Student: Which surface does this antibody Fv cover on its target, a Streptomyces NUDIX domain-containing protein?

Tutor: A patch of loops, helices and strands, rich in arginine and dotted with aromatic side chains.

Student: Here is the target: MRAPGHPLTAALLLRDTAGRVLLLHPRDRTYWQLPGGLVEANESPRAAARREAREETGLDIEPGPLHVVEWVPARTAGRRGRLAFVFTAPTLTAGQIAGIRLQPEEIDAYQLVPPSRAHVLLHPRIAARLRRGPYYREAPFPERTHS

And the starting heavy (HC) and light (LC) variable domains: VH: QVQLPESGPRLVKPSETLSLTCSVSGESISSGDSIWTWIRQHPGKGLEWIGNIQIGVSPKYSPSLKTRLTISIDTSKNQFYLRLNSATAADTAVYYCARAGPAIPRGGIVPYKMDVWGQGTTVTVSS VL: DIVMTQSPLSLPVTPGEPASISCRSSQSVEDIDGDDYLDWYLQKPGQSPQLLIYLASIRFSGVPDRFSGSGSGTYFTLKISRVEAEDVGVYYCMQSLLTPNTFGQGTKVEIK

In silico complex, binder last:
């Protein structure tokens, strides 16, 4: 009998000197996102955050300390919960920002936005990850937000 | 309270450009908080998404209309527009504008959804 | 494009009885974080569409609790536990995961 496996995602929290957050707009999606994506086979979450940021923005950023790891429960029977990692990063320089080169087949825009704007543009679950708090968190189950 | 009245000519001749305006009140388009959408409904038929626009993002178009369709924003007037070139009788429909935007619920998740719709305007393409 | 298929297309109902509408997508409407980008709209006779349910199961503000949504991935259901006369109209599912967003054909609910 094998242990169950869970998908992992990893993202990078990139900020400028004014504390604005770098968001990317995926070409076909509704929400803005942090640079990031699915962790591949034999890849650490830290390595995935670095790779995804480079693929999506052209920036090769060594991830800093962990900001959060969040358990995201499965919404339906037969699906797997996942762990989502967000790493900090060194503050972006003006030169790094000027050098952003989007992967045009996947990303069609970027913005540097104040945190209050990031909370509007990101999916609420992702926006909640931006808050300071314990490193390990569990996302609420969606049906429990009904009143 | 956000409101989205549509306006524009109700009769368009074939081969001419169908042009519509959605006037937004109760929210500033320049905030970039919402996605501004055009939907149409042919007589006796269902709803068809035709495109949307968001500040900072290139407009998105239905593939069937992409070659003739332009969606644009004028933030100074707080309006967004639909232009459909080379109109034909097949473009006769009720046209709706809609907002896909976050609402601020008490204590919950606020995903984008088309929560505000205009009243619709009928456009007839006929000689 | 993701094709959305509703069943039934016509649904005559008796007031006070339950009703159920299904919606099937040609591919999953689930994003990487597990949310299903499936919304339900009602267009009452002579009116603009109005949002009922978003993210497959979340009732929009002001929508009565007799409406419920369920499902995941490629198959979704809207249920009305006890139909009222004001519930007549055409119900549409829509996916908003990918551009172009796409609607089902609509289900006409009417009192028999």
């Amino acid at each position: 009998m094998r242990a169950p496996g869970h998908p992992l995602t990893a993202a990078l929290l990139l900020r400028d000197t004014a504390g604005r957050v770098l968001l990317l707009h995926p070409r076909d999606r509704t929400y803005w996102q942090l640079p990031g994506g699915l962790v591949e086979a034999n890849e650490s979450p830290r390595a995935a955050a670095r790779r995804e940021a480079r693929e999506e923005t052209g920036l090769d950023i060594e991830p800093g300390p962990l900001h959060v790891v969040e358990w995201v429960p499965a919404r339906t029977a037969g699906r797997r919960g996942r762990l989502a990692f967000v790493f900090t990063a060194p503050t972006l320089t003006a030169g790094q920002i000027a050098g952003i080169r989007l992967q045009p087949e996947e990303i069609d825009a970027y913005q540097l936005v104040p945190p209050s704007r990031a909370h509007v543009l990101l999916h609420p679950r992702i926006a909640a990850r931006l808050r300071r708090g314990p490193y390990y968190r569990e996302a609420p189950f969606p049906e429990r937000t009904h009143s | 309270q956000v409101q989205l009245p549509e306006s524009g000519p109700r009769l368009v001749k074939p081969s001419e450009t169908l042009s519509l305006t959605c006037s937004v009140s109760g929210e500033s388009i320049s905030s970039g908080d919402s996605i501004w959408t055009w939907i149409r409904q042919h007589p006796g038929k269902g709803l068809e998404w035709i495109g949307n626009i968001q500040i900072g993002v290139s407009p998105k178009y239905s593939p069937s209309l992409k070659t003739r369709l332009t969606i644009s924003i004028d933030t100074s007037k707080n309006q967004f527009y639909l232009r459909l070139n080379s109109a034909t009788a097949a473009d006769t429909a009720v046209y709706y504008c809609a907002r896909a935007g976050p609402a601020i619920p008490r204590g919950g998740i606020v995903p984008y959804k088309m929560d505000v719709w205009g009243q619709g305007t009928t456009v007839t393409v006929s000689s | 494009d993701i094709v959305m298929t509703q069943s039934p297309l016509s649904l005559p109902v008796t007031p006070g009885e339950p009703a159920s509408i299904s919606c099937r997508s040609s591919q999953s409407v689930e994003d990487i974080d597990g949310d299903d980008y499936l919304d339900w709209y009602l267009q009452k006779p002579g009116q603009s569409p109005q949002l009922l349910i978003y993210l497959a199961s979340i009732r929009f503000s002001g929508v009565p609790d007799r409406f419920s949504g369920s499902g995941s991935g490629t198959y979704f259901t809207l249920k009305i536990s006890r139909v009222e006369a004001e519930d007549v109209g055409v119900y549409y599912c829509m996916q908003s995961l990918l551009t172009p967003n796409t609607f089902g054909q609509g289900t006409k609910v009417e009192i028999k």

Tutor: Numbering runs sequentially along each chain. Every structure and effect here is predicted, and none rests on measurement. Each mutant is built on and compared with the reference, the best design so far.

Student: What comes of HC Tyr112 to Phe, LC Asp33 to Glu and LC Gly34 to Asn?

Tutor: Computed binding goes up, making this the reference. In CDR-L1, Asp33 pairs only with target Arg129; the longer Glu also reaches Arg82 and Arg125 and lies against His123 and Ile126. LC Asn34 adds hydrogen bonds with target Pro73 and Arg75, while HC Phe112 keeps tyrosine's contacts. The LC changes look responsible, though neither is isolated.

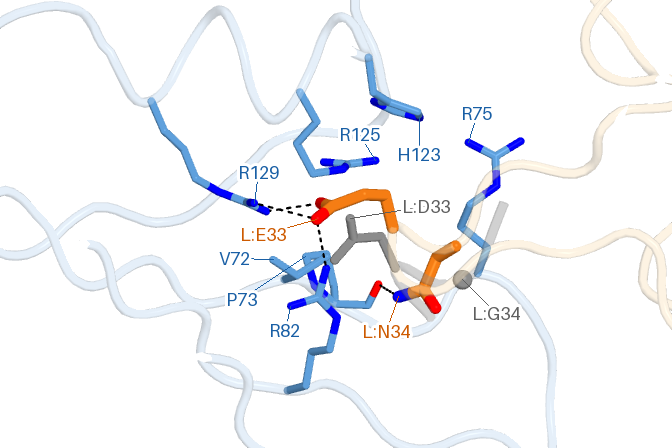
LC Asp33 to Glu and Gly34 to Asn, old side chains gray and new orange, with target Pro73, Arg75, Arg82, Arg125 and Arg129 in blue. Throughout, dashed lines are the polar contacts of just the one model drawn; the text goes by what most predictions agree on, which may be fewer bonds.

Student: And HC Asp33 to Asn with HC Pro105 to Tyr?

Tutor: The prediction is about level, so the reference stays. In CDR-H1, Asn33 replaces a salt bridge to target Arg117 with a hydrogen bond, suggesting the charge is dispensable. HC Tyr105 only grazes the target.

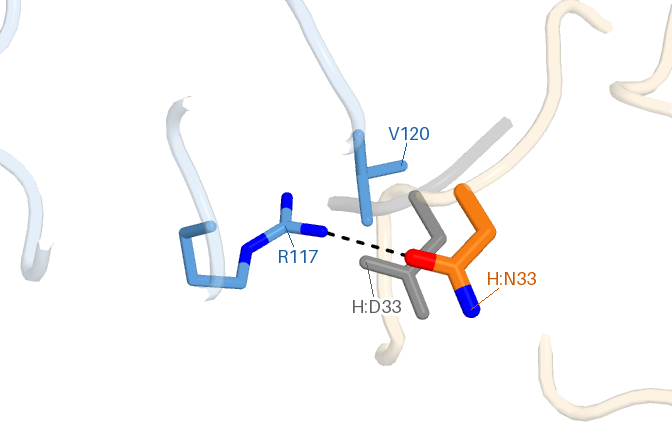
HC Asp33 to Asn, with target Arg117 and Val120.

Student: How about HC Phe112 to Leu, LC Asn34 to Arg and LC Thr99 to Tyr?

Tutor: A predicted loss. HC Leu112 gives up target Tyr31, and LC Arg34 brings positive charge near target Arg79. Either could outweigh the new packing of LC Tyr99 along target Asp28 through Thr30.

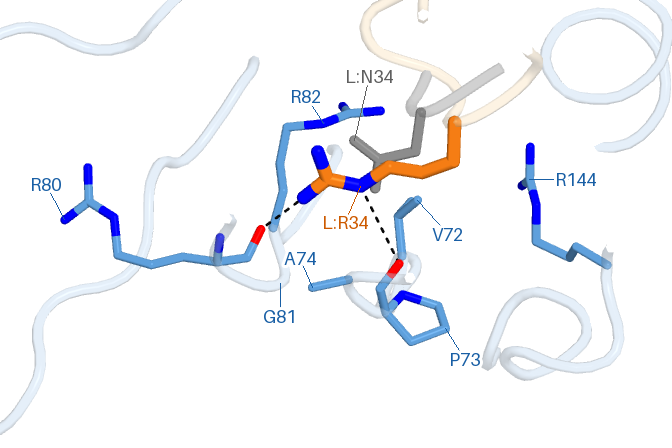
LC Asn34 to Arg, with target Val72, Pro73 and Arg80.

Student: HC Ile55 to Met with LC Glu33 to Asp?

Tutor: Computed binding goes down. HC position 55 stays peripheral. LC Asp33 holds target Arg129 but loses Arg82 and Arg125, probably because the shorter acid lacks reach.

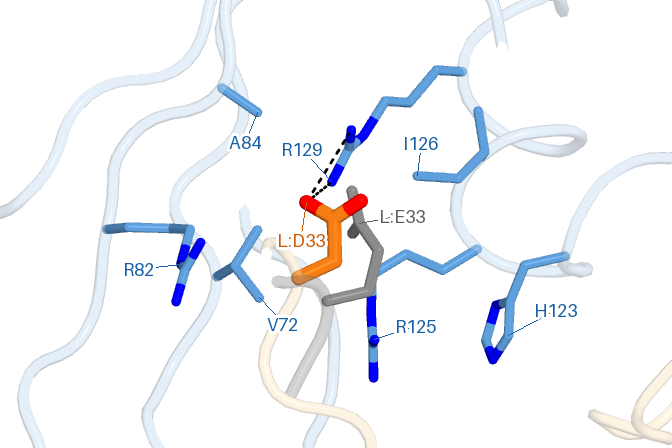
LC Glu33 to Asp, with target Arg82, Arg125 and Arg129.

Student: What about HC Asp33 to Asn, HC Val57 to Pro and LC Glu33 to Leu?

Tutor: A large predicted loss, with no reliable placement of the antibody. Leucine cannot pair with the target's arginines, and proline might distort CDR-H2 where Val57 meets target His25 and Trp32.

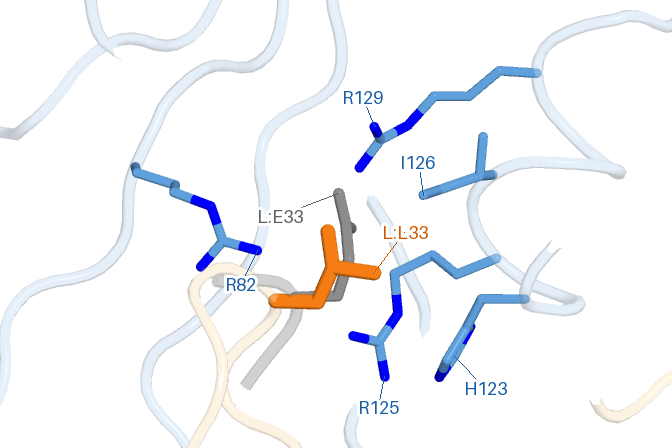
LC Glu33 to Leu, with target Arg82, Arg125 and Arg129.

Student: Suppose we take HC Pro102 to Val, LC Asp31 to Thr and LC Ser57 to Gly.

Tutor: That mutant comes out behind in the prediction. LC Thr31 loses aspartate's hydrogen bond to target His123, and LC Glu33 loses its bridge to target Arg125. New contacts, including HC Val102 against target Val120 and LC Gly57 with target Thr145, apparently fail to compensate.

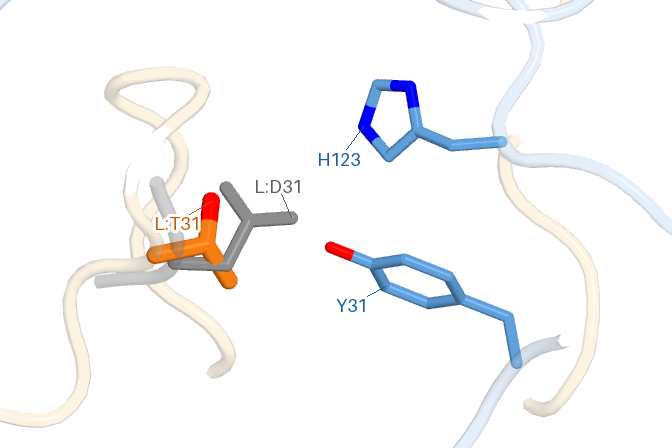
LC Asp31 to Thr, with target Tyr31 and His123.

Student: And HC Gln54 to Tyr with LC Asn34 to Met?

Tutor: Computed binding drops sharply, and the pose is uncertain. In the reference, HC Gln54 hydrogen-bonds to target Trp32, and LC Asn34 to the backbone of target Pro73. Bulkier replacements lacking those amides may fit poorly.

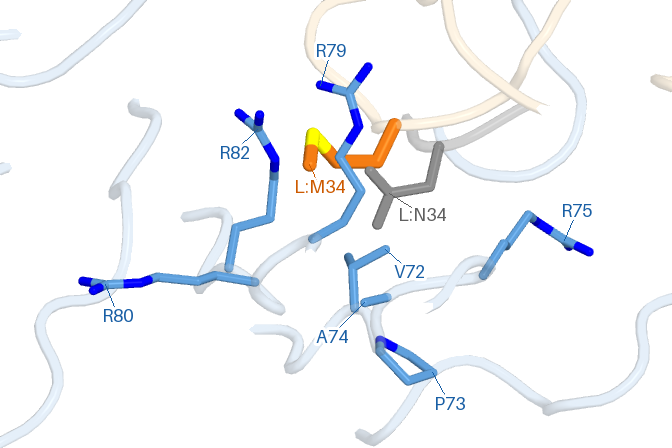
LC Asn34 to Met, with target Val72, Pro73 and Arg75.

Student: What of HC Ile109 to Val and LC Glu33 to Gln?

Tutor: They give a predicted loss. HC Val109 still rests on target Pro124. LC Gln33 has glutamate's length but trades its salt bridges for a hydrogen bond to target Arg129, so charge seems to matter as well as reach.

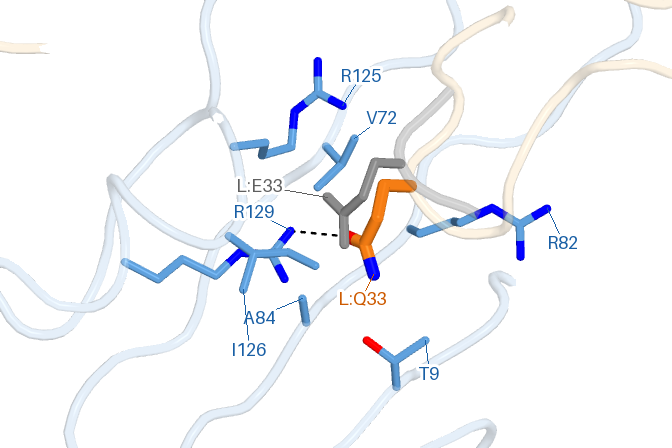
LC Glu33 to Gln, with target Arg125, Ile126 and Arg129.

Student: HC Ile35 to Tyr, HC Ile104 to Val and HC Pro111 to Ser?

Tutor: Computed binding goes down. HC Tyr35 gains hydrogen bonds to target His25 and Thr30, but others elsewhere, to target Arg117, Arg27 and Tyr31, disappear. Neither HC Val104 nor Ser111 makes lasting contact; removing proline may loosen CDR-H3.

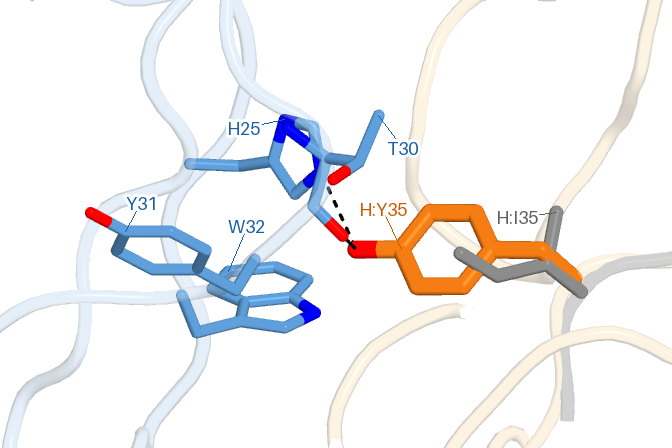
HC Ile35 to Tyr, with target His25, Thr30 and Trp32.

Student: How do HC Asp33 to Asn, HC Ile109 to Thr and LC Ile32 to Leu fare?

Tutor: They come out ahead in the prediction, and all enter the reference. In CDR-H3, Ile109 leans on target Pro124; Thr instead sits against His119 and Val120 and hydrogen-bonds to the His119 backbone, plausibly a benefit of its hydroxyl. HC Asn33 again bonds to target Arg117, and LC Leu32 keeps target Leu38 while releasing Thr9. The credit cannot be divided.

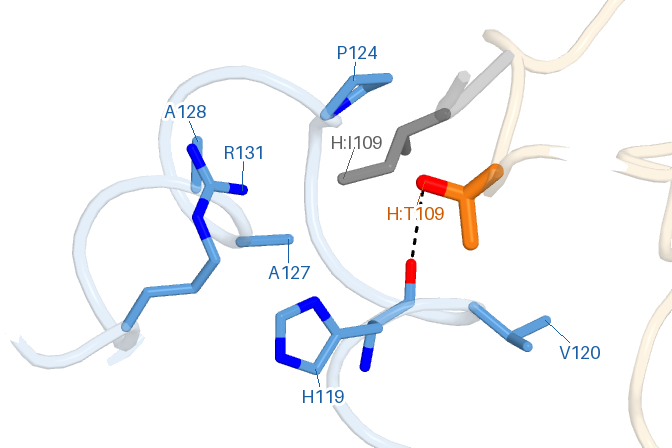
HC Ile109 to Thr, with target His119, Val120 and Pro124.

Student: What happens with LC Leu32 to Gly, LC Asp35 to Arg and LC Tyr37 to Arg?

Tutor: Computed binding falls steeply, leaving no trustworthy pose. LC Asp35 normally pairs with target Arg125, so arginines here probably meet repulsion. Glycine also removes the side chain touching target Leu38.

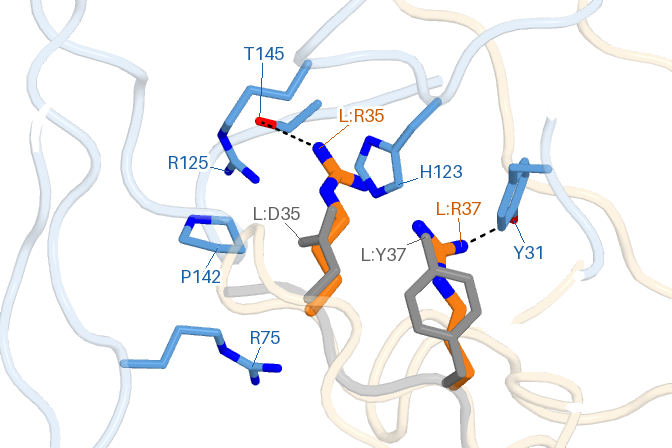
LC Asp35 to Arg and Tyr37 to Arg, with target Tyr31, His123 and Arg125.

Student: And HC Gly32 to Pro, LC Glu33 to Arg and LC Leu98 to Ile?

Tutor: Far behind in the prediction, with the new contacts unresolved. Arginine replaces an acid surrounded by target arginines, a likely electrostatic clash. Proline could also disturb the backbone hydrogen bond from HC Gly32 to target Arg117.

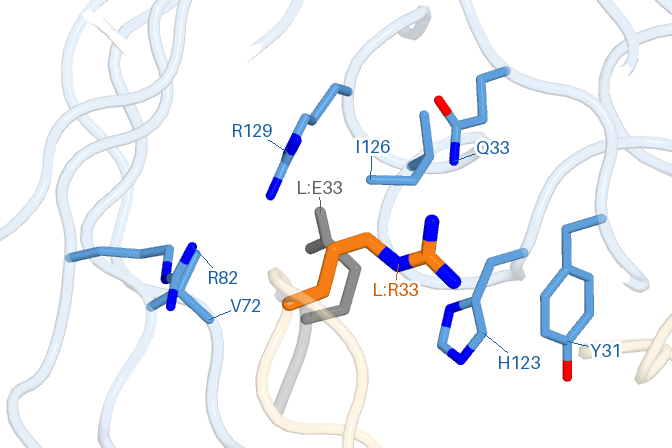
LC Glu33 to Arg, with target Arg82, His123 and Arg129.

Student: What about HC Ser31 to Glu, HC Val57 to Phe and LC Leu97 to Pro?

Tutor: The predicted loss is large, and no dependable complex emerges. Phenylalanine may crowd target His25 and Trp32, where valine fits, and proline may bend CDR-L3 beside target Arg29.

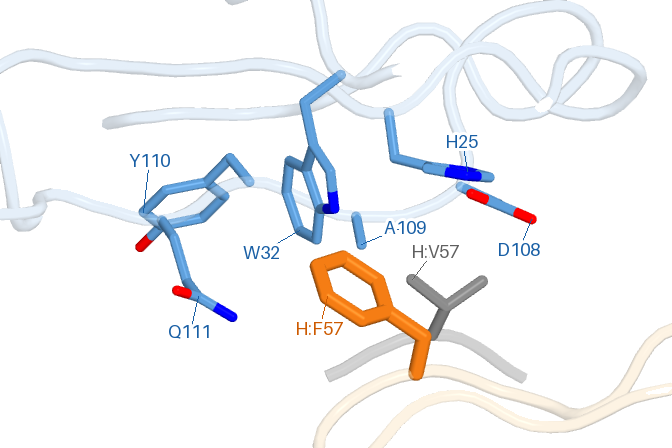
HC Val57 to Phe, overlaid on the reference pose, with target His25 and Trp32.

Student: LC Leu32 to Ile, LC Asn34 to Gly and LC Asp35 to Ser?

Tutor: Computed binding goes down. LC Ile32 regains target Thr9, but LC Gly34 lacks the amide that bonds to the backbone of target Val72 and Pro73. LC Ser35 keeps target His123 while losing the Arg125 salt bridge, and LC Glu33 loses its bridge to target Arg82. The thinner polar network is a likely cause.

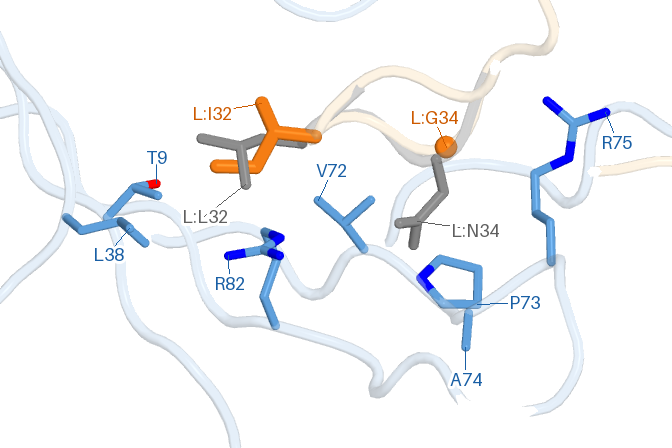
LC Leu32 to Ile and Asn34 to Gly, with target Thr9, Leu38, Val72 and Pro73.

Student: How about HC Pro105 to Tyr with LC Tyr37 to Ser?

Tutor: A large predicted gain, and this becomes the reference. Direct contacts don't explain it: neither new residue steadily touches the target, and LC Tyr37's packing against target Tyr31 is gone. HC Pro111 shifts from target Pro124 onto Tyr31 and Val120, and HC Gln54 settles against target Trp32, though HC Phe112 loses a backbone hydrogen bond. Perhaps the small serine leaves CDR-H3 room to seat itself, but it is never tested alone.

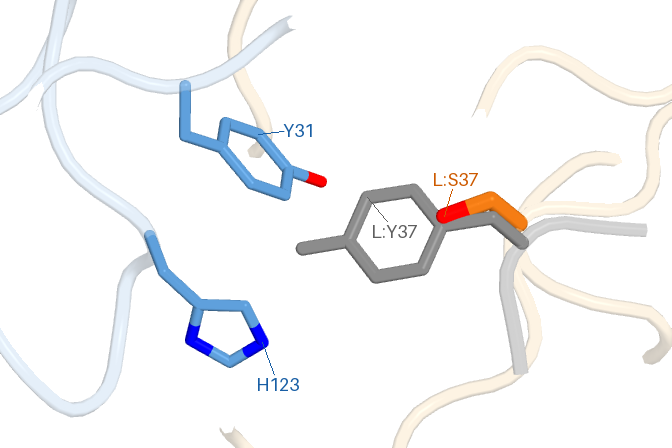
LC Tyr37 to Ser, with target Tyr31 and His123.

Student: And HC Ser31 to Phe, LC Asp36 to Glu and LC Leu97 to Val?

Tutor: This mutant comes out far behind in the prediction. LC Glu36 gains a salt bridge to target Arg75, and LC Val97 remains marginal. However, the antibody shifts, and HC positions 31 and 32 lose their backbone hydrogen bonds to target Arg117, possibly because phenylalanine is too bulky there.

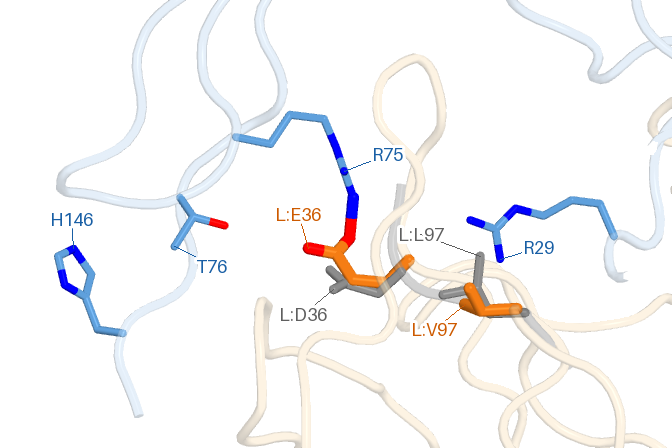
LC Leu97 to Val and Asp36 to Glu, with target Arg29 and Arg75.

Student: Which design is best overall?

Tutor: The one carrying HC Asn33, Tyr105, Thr109 and Phe112 with LC Leu32, Glu33, Asn34 and Ser37. Its computed binding is far above the start's, with a confidently modelled interface: VH: QVQLPESGPRLVKPSETLSLTCSVSGESISSGNSIWTWIRQHPGKGLEWIGNIQIGVSPKYSPSLKTRLTISIDTSKNQFYLRLNSATAADTAVYYCARAGPAIYRGGTVPFKMDVWGQGTTVTVSS VL: DIVMTQSPLSLPVTPGEPASISCRSSQSVEDLENDDSLDWYLQKPGQSPQLLIYLASIRFSGVPDRFSGSGSGTYFTLKISRVEAEDVGVYYCMQSLLTPNTFGQGTKVEIK

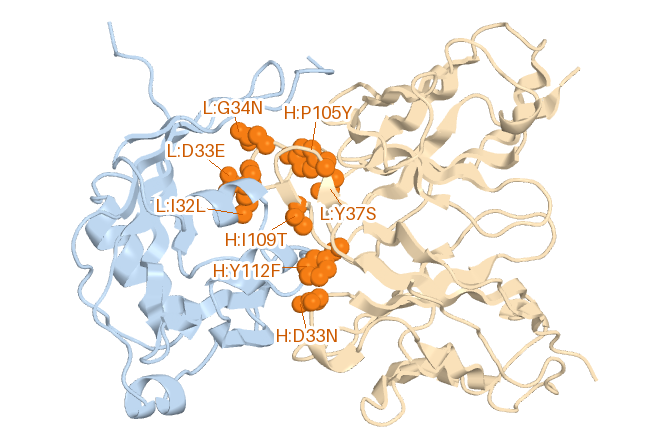
The final complex, target pale blue and binder pale orange, with side chains that differ from the start as orange spheres.

Student: So what does this target want from a binder?

Tutor: The predictions favor an acidic CDR-L1 facing the target's arginines: Glu at LC 33 for charge and reach, Asp at LC 35, and Asn between them to bond with the target backbone. In CDR-H3, they favor Pro111 and an aromatic Phe112 against target Tyr31 and Leu121, with a small polar Thr109 by target His119. A small residue at LC 37 accompanies that packing. Compact HC Ser31 and Gly32 suit target Arg117, while HC Gln54 and Val57 cover target Trp32.

They disfavor arginine in CDR-L1, shortening or neutralizing LC Glu33, and bulky rings at HC 31, 54 or 57. Because the substitutions come in groups, each single preference remains an inference.